# Variants of an antibody Fv against a HotDog ACOT-type domain-containing protein

Target, a HotDog ACOT-type domain-containing protein: MDAAKRAADSRVSLAIITDPGQANSFGTLHGGVMLRLADECGAVAALRHASGGRITTAAIDSMTFLGPVYVGERVELAAEITYVGRSSLEARIEIFAEPLDRAQRRMVALGYGLYVALDDEGHPRPVPPLLLETASDHRTALAAKARQAVRLARRAEAAATEESESESP

Starting Fv, with heavy (HC) and light (LC) chains each numbered sequentially: VH: QVQLVQSGAEVKKPGASVKVSCKASGYNFLLGYINWVRQAPGQGLEWMGDIYPEVGLTQYDKKFQGRVTMTRDTSISTAYMELSRLRSDDTAVYYCARDIQRLGITQGMDVWGQGTTVTVSS VL: DIQMTQSPSFLSASVGDRVTITCRASQGISNDLAWYQQKPEKAPKRLIYAASNLSSGVPSRFSGSGSGTEFTLTISSLQPEDFATYYCQQNYNWPVTFGQGTKLEIK

The predicted pose of the binder on its target:
Amino acid sequence: MDAAKRAADSRVSLAIITDPGQANSFGTLHGGVMLRLADECGAVAALRHASGGRITTAAIDSMTFLGPVYVGERVELAAEITYVGRSSLEARIEIFAEPLDRAQRRMVALGYGLYVALDDEGHPRPVPPLLLETASDHRTALAAKARQAVRLARRAEAAATEESESESP
Amino acid sequence: QVQLVQSGAEVKKPGASVKVSCKASGYNFLLGYINWVRQAPGQGLEWMGDIYPEVGLTQYDKKFQGRVTMTRDTSISTAYMELSRLRSDDTAVYYCARDIQRLGITQGMDVWGQGTTVTVSS
Amino acid sequence: DIQMTQSPSFLSASVGDRVTITCRASQGISNDLAWYQQKPEKAPKRLIYAASNLSSGVPSRFSGSGSGTEFTLTISSLQPEDFATYYCQQNYNWPVTFGQGTKLEIK
């Protein structure tokens, strides 16, 4: 039914200018604000790939902060789908900061958002596969598949721990 | 500043193995691929393979499949290349090189290690 | 495997000359091509990425062009420090491959 789609067709960006209400006590952008923006940007990439409908966030799996964002700077986020399962999607999210008065853009964070496409009844629904054309596409997909394998292993460990603890008494 | 610093020169006999290290600094080691490229005396550049440090995923040129192993230790931001069953035509300078991963643009190998000379002689 | 063929293999030129080196891919590689300069006993240095983007710190006399299968590196006015070996490299498909190199010598 759904034809394969290029990862690049899901690419989105957003930008804001930070203000004092978004700062922590050190005058830098609050980490929670950055995570919310990352999730929003990743969710739009997932929506583009899934051709609209409902998308829910399953996790912001890992977010690596590389440097501070200061109040008054322009923050730009970019996201693109890197992996799809049957109904699940991973988006890579890159975050940049730039002073308003200089063209000195720098990466300040990157991470991955995990999303699930839902039907009108709230059940997981299938999404189009990714179309892989270049070595870069394949590298991205292979790395994403390896990340997914680690996630599944961690869930299996967590489930085993829960089972053990519930049997303790 | 971004740097890749490699281990020192090695002299080996045929049949032995060599393990070259490549320590990254000045950037997040997980952001891109570490490539291994060698250059025999008077010859051009030859890609051997790469590793993605975040997950340890490797790709090798078929010429080295079965003899090369690429690994990394993310706790010390170091990549390794081990070449086994050495022969005299493995005499070369071995480079590590970073190919940073970015959305929407191909980068090539923007930062190179200084090279490690491996001499294989009987 | 994608074969990268450079021409010429050797180039003799004088300071001030305009120099053009070409690189041909055995199949289309879009713009997934980089150019490197290598001086004796030194690691390669990236000059150009994505066929036409100048790397930071590289003088503006260097430029790259092309897409698909045909690519060029141009040095608009050759300087003494430009005498080196130049390599092109594709990263469109595995394995990554380099051209055989172009040695640029002083005339």

All structures and shifts in binding were computational predictions, and none was checked by experiment.

## CDR-H2, CDR-H3 and the middle of CDR-L3

The first mutant combined HC E54L + LC N93S. In the starting design, HC Glu54 lay against target Arg147 and formed a salt bridge with it, while LC Asn93 grazed target Thr134 and Ala135. Predicted affinity was classed as severely compromised, and the start remained the incumbent, or best design so far. No reliable bound structure emerged. Loss of the charge pair may have mattered in this background, but the changes were not separated.

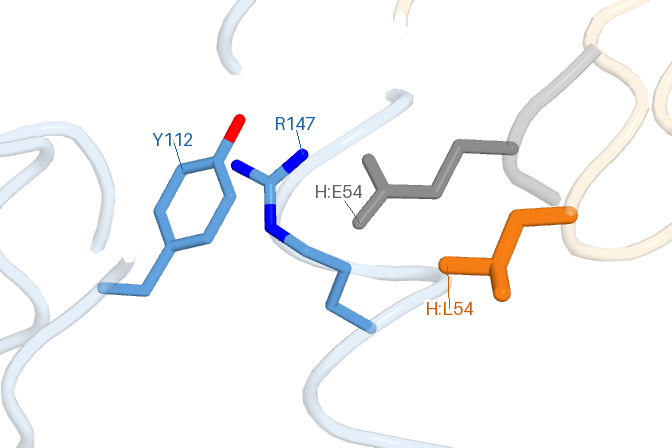
HC E54L is shown near target Tyr112 and Arg147, with the old side chain gray, the new one orange and target residues blue. The close-ups each come from a single predicted structure, whose polar contacts are dashed; only those that persist from model to model count as bonds in the text.

In HC L103I + LC N93M, the lightly engaged LC Asn93 was replaced along with HC Leu103, which rested on target strand residues Ala78, Ala79, Glu80, Arg92 and Glu94 and hydrogen-bonded to Glu94 through its backbone. The computed verdict was a greatly improved binder, which became the incumbent. HC Ile103 kept those contacts and added target Arg11, whereas LC Met93 only brushed target Ala135. Nearby, HC Gln101 gained a hydrogen bond to target Arg92, and HC Arg102 settled against target Phe96. The β-branched isoleucine may have seated CDR-H3 better, although it was not tested alone.

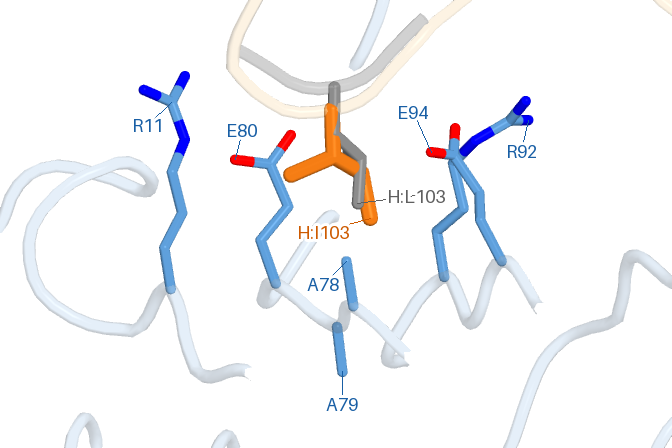
HC L103I is shown with target Arg11, Ala78, Ala79, Glu80, Arg92 and Glu94.

HC I103R + LC V96E replaced that strand-bound isoleucine and a valine at the fringe of target Arg139. Carrying these changes, the Fv was predicted to bind far more weakly than the incumbent, which was retained. The complex could not be modelled with confidence. Arginine was plausibly too long for the site of HC Ile103, and the glutamate may have paid a cost for shedding water, even near an arginine.

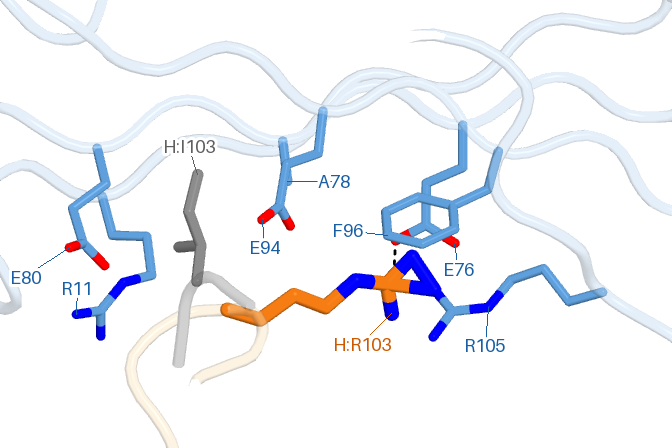
HC I103R is shown with target residues including Arg11, Ala78, Glu80 and Glu94.

HC D99E + LC M93N altered an aspartate with no stable target contact and a methionine that skimmed target Ala135. The predicted change in binding was an increase, and this mutant became the incumbent. HC Glu99 formed a salt bridge with target Arg139, while LC Asn91 lost its hydrogen bond to that residue. The restored LC Asn93 lightly touched target Glu133, Thr134 and Ala135. Glutamate's extra methylene probably brought the charge within reach of the arginine, although the reversion may also have contributed.

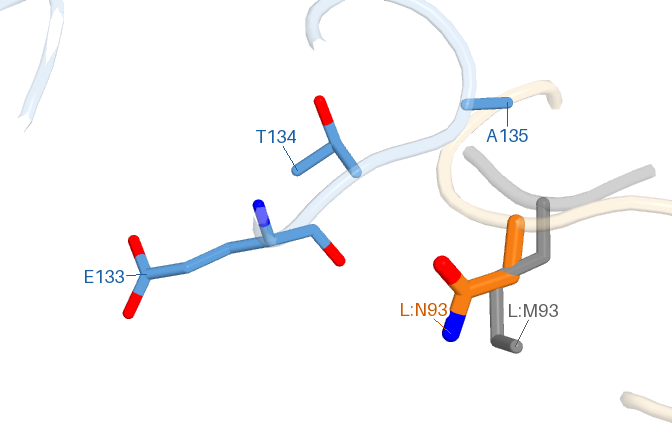
LC M93N is shown with target Glu133, Thr134 and Ala135.

## Contacts with the target strands and the Arg139 helix

HC L57R + HC R102N exchanged a leucine that rested on target Leu142 and an arginine that lay across target Phe96 and Met107. According to the calculations, the pair appeared to compromise binding severely, and it was dropped. No dependable pose was obtained. Both old side chains met nonpolar surfaces, which a new charge or a short amide might have suited poorly.

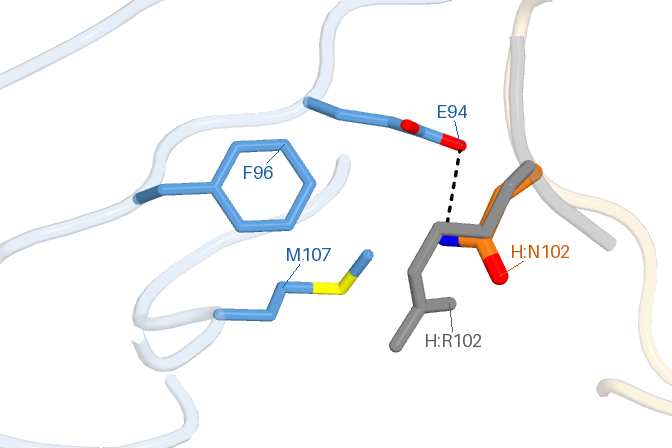
HC R102N is shown with target Glu94, Phe96 and Met107.

HC Q101S + HC R102D changed the same arginine together with HC Gln101, which leaned on target Arg92, bonded to it through backbone and side chain, and hydrogen-bonded to target Thr140. Much weaker binding was computed, so the incumbent stood. HC Ser101 made only glancing contact with target Arg92 and Glu94. HC Asp102 formed a salt bridge with target Arg105 but sat near the like charge of target Glu94. Packing was also lost between HC Ile103 and target Arg92, and between HC Glu54 and target Arg147. Repulsion and missing hydrogen bonds probably outweighed the new ion pair.

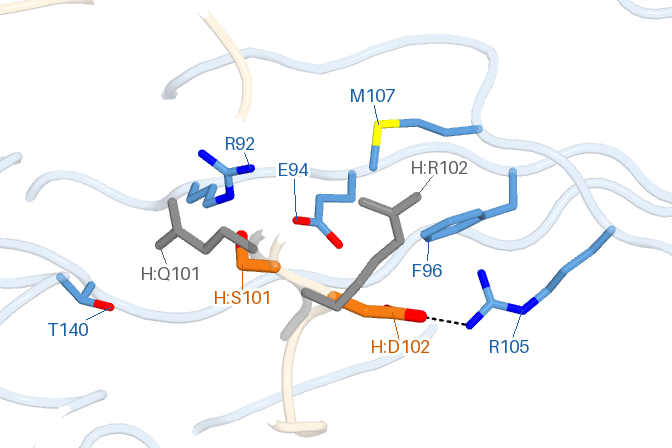
HC Q101S + HC R102D is shown with target Arg92, Glu94, Phe96, Arg105, Met107 and Thr140.

HC Y52F + LC W94K involved a tyrosine touching target Ala143 and a tryptophan spanning target Ala135, His138, Arg139 and Leu142. Modelled affinity fell in the severely compromised class, and neither change was kept. HC Phe52 preserved the alanine contact. LC Lys94 lost target His138 and Leu142 and placed a positive charge beside Arg139, making it the likelier cause. HC Arg102 also left target Met107 and approached the similarly charged Arg105.

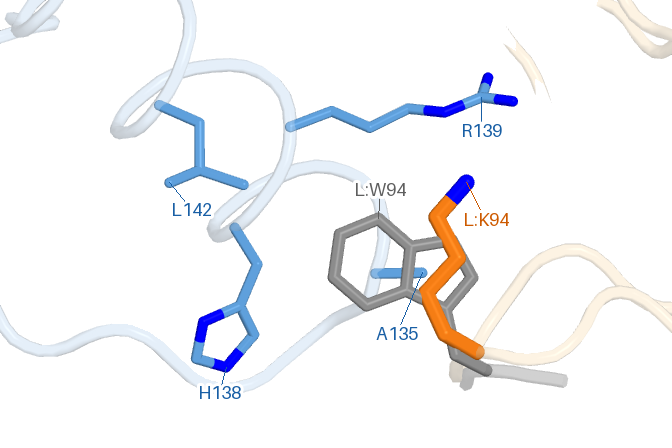
LC W94K is shown with target Ala135, His138, Arg139 and Leu142.

HC L31W + HC L57A replaced two leucines, the former against target Leu66 and Leu110 and the latter against target Leu142. The predicted verdict was a roughly equivalent binder, leaving the incumbent in place. HC Trp31 added target Thr64, and HC Ala57 still reached target Leu142. Elsewhere, HC Val55 met target Ala143, and HC Arg102 neared target Arg92. Both sites seemed tolerant of size, though opposing effects could have cancelled.

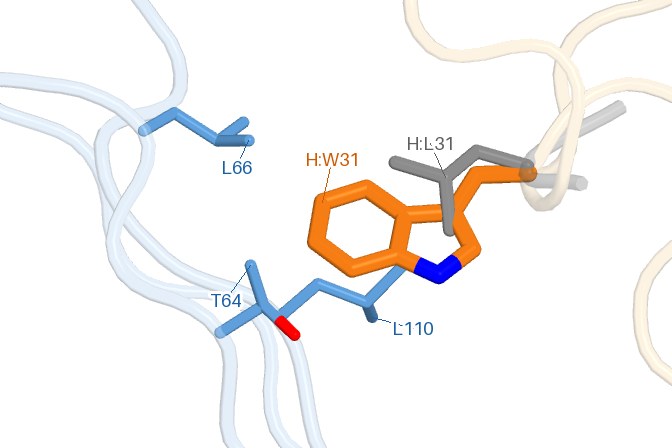
HC L31W is shown with target Thr64, Leu66 and Leu110.

## HC Gln101 and the aromatic residues of CDR-L3

HC Q101D + LC Y92F altered the glutamine bonded to target Arg92 and Thr140, and a tyrosine that covered target Thr134 and shared a main-chain hydrogen bond with target Ala135. With this pair, the Fv was expected to be a weaker binder than the incumbent and was not advanced. LC Phe92 retained the tyrosine's contacts. HC Asp101 kept its backbone bond and formed a salt bridge with target Arg92, but lost its packing there and its bond to target Thr140. HC Glu54 also ceased packing against target Arg147. The charge pair may have been a poor substitute for the amide's interactions.

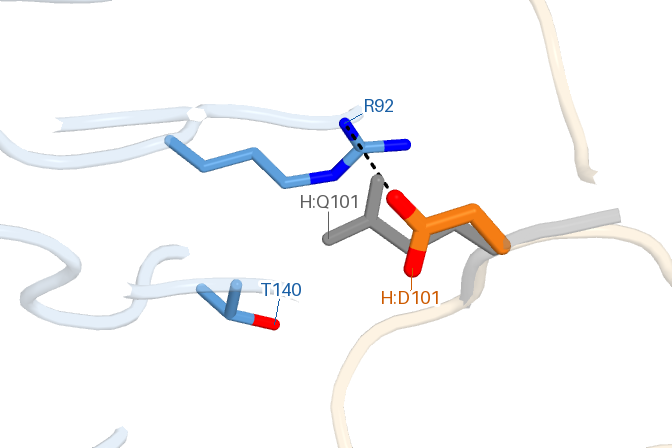
HC Q101D is shown with target Arg92 and Thr140.

LC Y92L + LC W94M substituted both the tyrosine at target Thr134 and Ala135 and the tryptophan that extended from target Ala135 to Leu142. The modelled change in binding was a decrease, and the incumbent was kept. LC Leu92 maintained the earlier contacts, but LC Met94 reached only target Ala135 and Arg139. Like lysine, methionine missed target His138 and Leu142, suggesting that a flexible chain could not replace the broad indole ring.

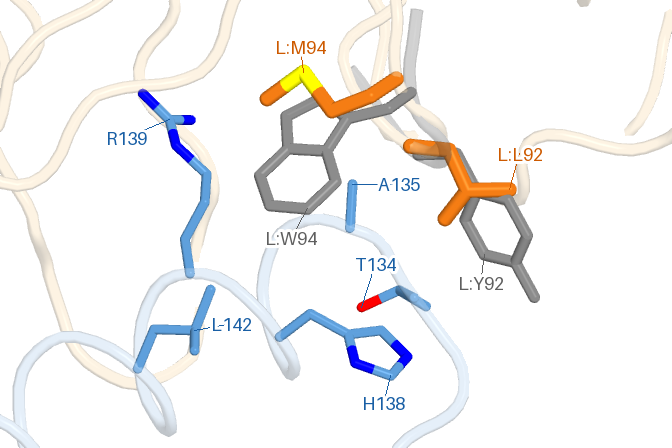
LC Y92L + LC W94M is shown with target Thr134, Ala135, His138, Arg139 and Leu142.

HC Q101W + LC Y92D again changed the glutamine at target Arg92 and Thr140 and the tyrosine over target Thr134. In the predictions, the combination appeared to impair binding, and it was set aside. HC Trp101 held the backbone bond to target Arg92, packed against Arg92 and Thr140, and hydrogen-bonded to target Ser136 and Thr140. LC Asp92 kept its main-chain bond but no longer covered target Thr134, and HC Glu54 disengaged from target Arg147. These losses may have exceeded anything the tryptophan supplied.

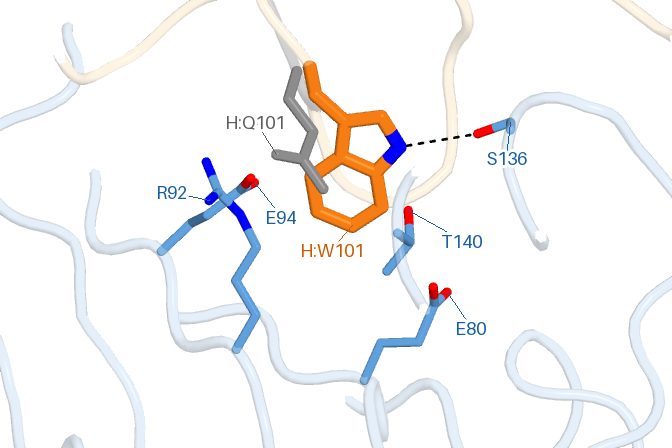
HC Q101W is shown with target Glu80, Arg92, Glu94, Ser136 and Thr140.

## The helix from Arg139 to Arg147 and neighbouring strands

HC V55F + LC V96F enlarged two valines, the former touching target Ala146 and the latter just reaching target Arg139. Tighter binding was computed, and the mutant became the incumbent. HC Phe55 lay against target Ala146 and Arg147, and LC Phe96 against target Ala135 and Arg139. Either ring or both may have helped by covering more of the helix. The predicted gain came although HC Arg102 neared target Arg92 and HC Glu54 lost its packing and salt bridge with target Arg147, so that bridge appeared dispensable here.

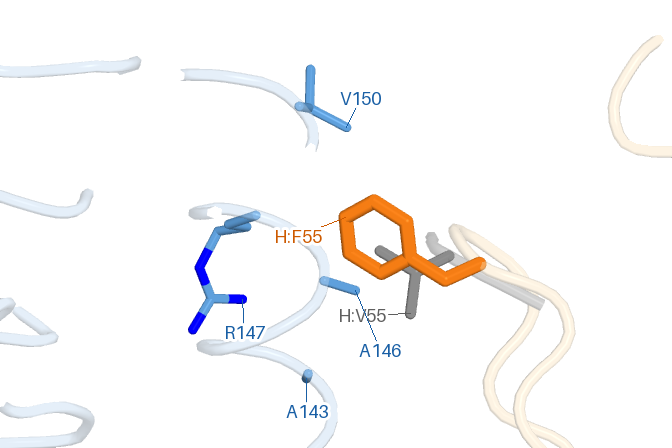
HC V55F is shown with target Ala143, Ala146, Arg147 and Val150.

HC F55L + HC R102V replaced the ring on target Ala146 and Arg147, and the arginine that lay on target Phe96 and Met107 near Arg92. Predicted affinity was classed as essentially unaltered, and the incumbent remained. HC Leu55 contacted target Ala143 instead, which HC Leu57 now also reached. HC Val102 only skimmed target Glu94, Phe96 and Arg105, and HC Leu31 lost target Leu110. Relief of charge repulsion may have offset the lost packing.

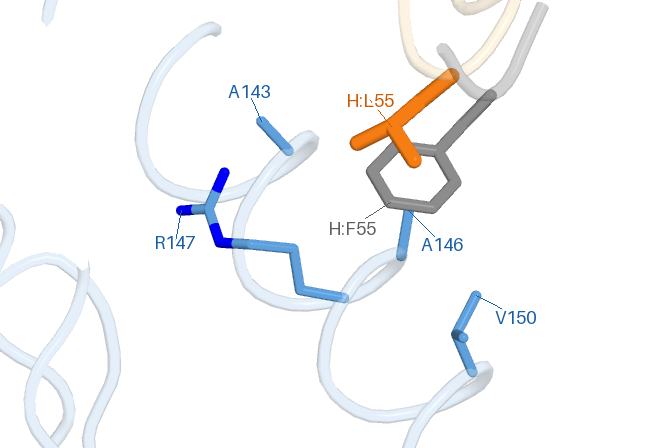
HC F55L is shown with target Ala143, Ala146, Arg147 and Val150.

HC D50R + HC F55S changed an aspartate salt-bridged to target Arg139 and the phenylalanine on target Ala146 and Arg147. The computed verdict was a greatly impaired binder, which was discarded. Its placement on the target was too uncertain to assign contacts. Charge reversal beside target Arg139 was a likely cause, and the small, polar serine may have compounded it.

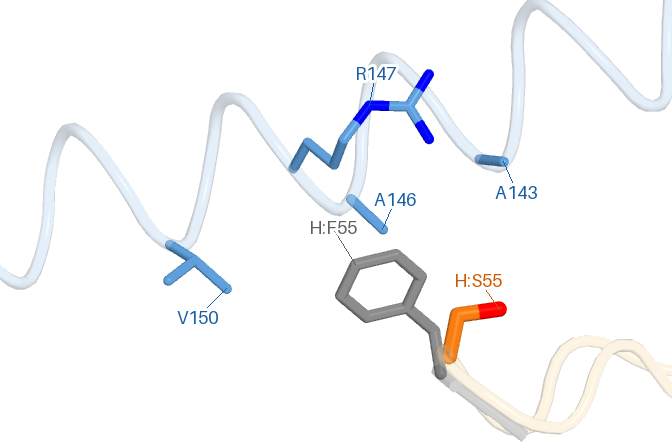
HC F55S is shown laid onto the earlier design's pose, with target Ala143, Ala146, Arg147 and Val150.

HC L31I + HC F55M varied the same phenylalanine and the leucine against target Leu66 and Leu110. Carrying both, the Fv was predicted to bind much like the incumbent, which was retained. Each new residue kept its predecessor's partners, and HC Arg102 no longer sat close to target Arg92. Hydrophobic bulk seemed to matter more than exact shape at these sites.

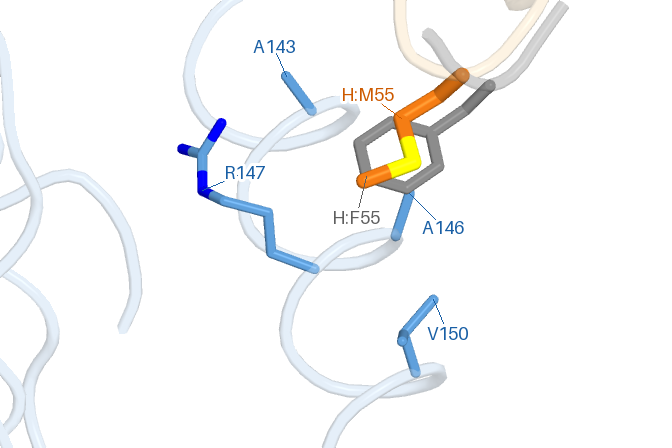
HC F55M is shown with target Ala143, Ala146, Arg147 and Val150.

HC L31I + HC Q101N paired that leucine change with a shortening of the glutamine bonded to target Arg92 and Thr140. The predicted change in binding was negligible, and the incumbent stood. HC Ile31 again met target Leu66 and Leu110. HC Asn101 lost the side-chain hydrogen bonds but preserved the packing and backbone bond with target Arg92, which suggested that those side-chain bonds were not essential.

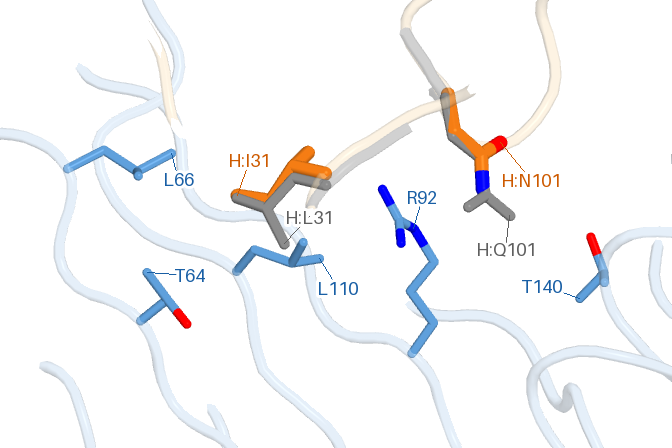
HC L31I + HC Q101N is shown with target Thr64, Leu66, Arg92, Leu110 and Thr140.

HC Y33H + HC L57H replaced a tyrosine lying against target Arg139 and the leucine on target Leu142. By the calculations, the pair appeared neutral, and it was not adopted. Both histidines maintained that packing, and HC His33 added a hydrogen bond to target Arg139. HC Phe55 gained target Ala143, and HC Arg102 drew away from target Arg92. The contacts did not explain why no gain followed.

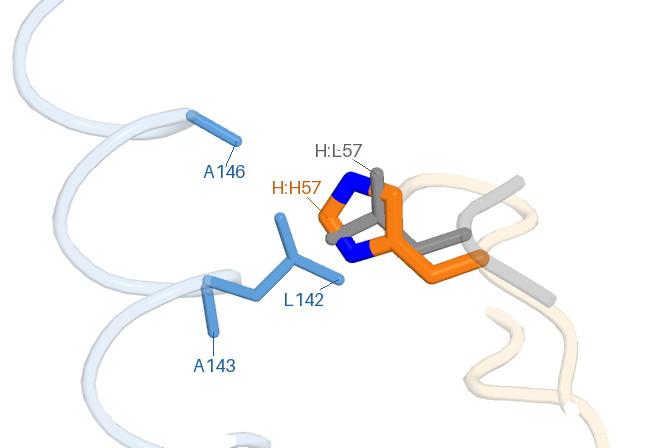
HC L57H is shown with target Leu142, Ala143 and Ala146.

## The whole interface

The best design overall carried HC V55F + HC D99E + HC L103I + LC V96F and was predicted to bind far better than the start, with a confidently modelled interface.

Final Fv: VH: QVQLVQSGAEVKKPGASVKVSCKASGYNFLLGYINWVRQAPGQGLEWMGDIYPEFGLTQYDKKFQGRVTMTRDTSISTAYMELSRLRSDDTAVYYCAREIQRIGITQGMDVWGQGTTVTVSS VL: DIQMTQSPSFLSASVGDRVTITCRASQGISNDLAWYQQKPEKAPKRLIYAASNLSSGVPSRFSGSGSGTEFTLTISSLQPEDFATYYCQQNYNWPFTFGQGTKLEIK

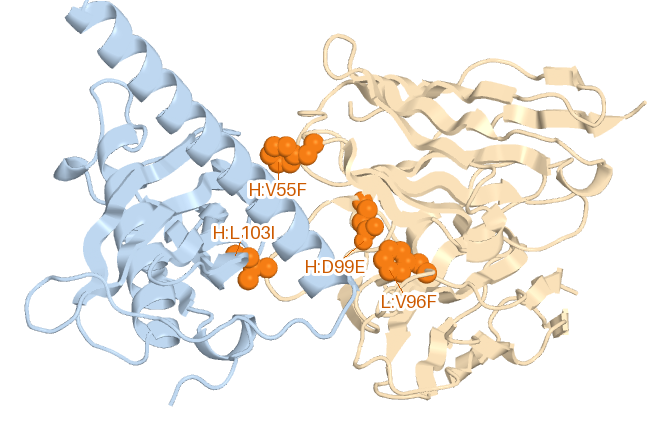
The whole final complex is shown with the target pale blue, the binder pale orange and side chains that differ from the start as orange spheres.

The predictions favored a binder that surrounded target Arg139 with acidic side chains, HC Asp50 and Glu99, and aromatic ones, HC Tyr33 and LC Trp94 and Phe96. Farther along the helix, they favored a sizeable hydrophobic residue at HC 55, where mutants with phenylalanine, methionine or leucine fared alike. On the target strands, they preferred isoleucine at HC 103 and a neutral amide at HC 101, with backbone bonds to target Glu94 and Arg92, respectively. HC 31 accepted several hydrophobic side chains, and HC 57 accepted alanine or histidine.

Because changes came in pairs, each single-position preference remained an inference. With that limit, the predictions favored retaining LC Tyr92 and Trp94, and avoiding positive charge at HC 50, HC 57, HC 103 and LC 94, as well as acidic residues at HC 101, HC 102, LC 92 and LC 96.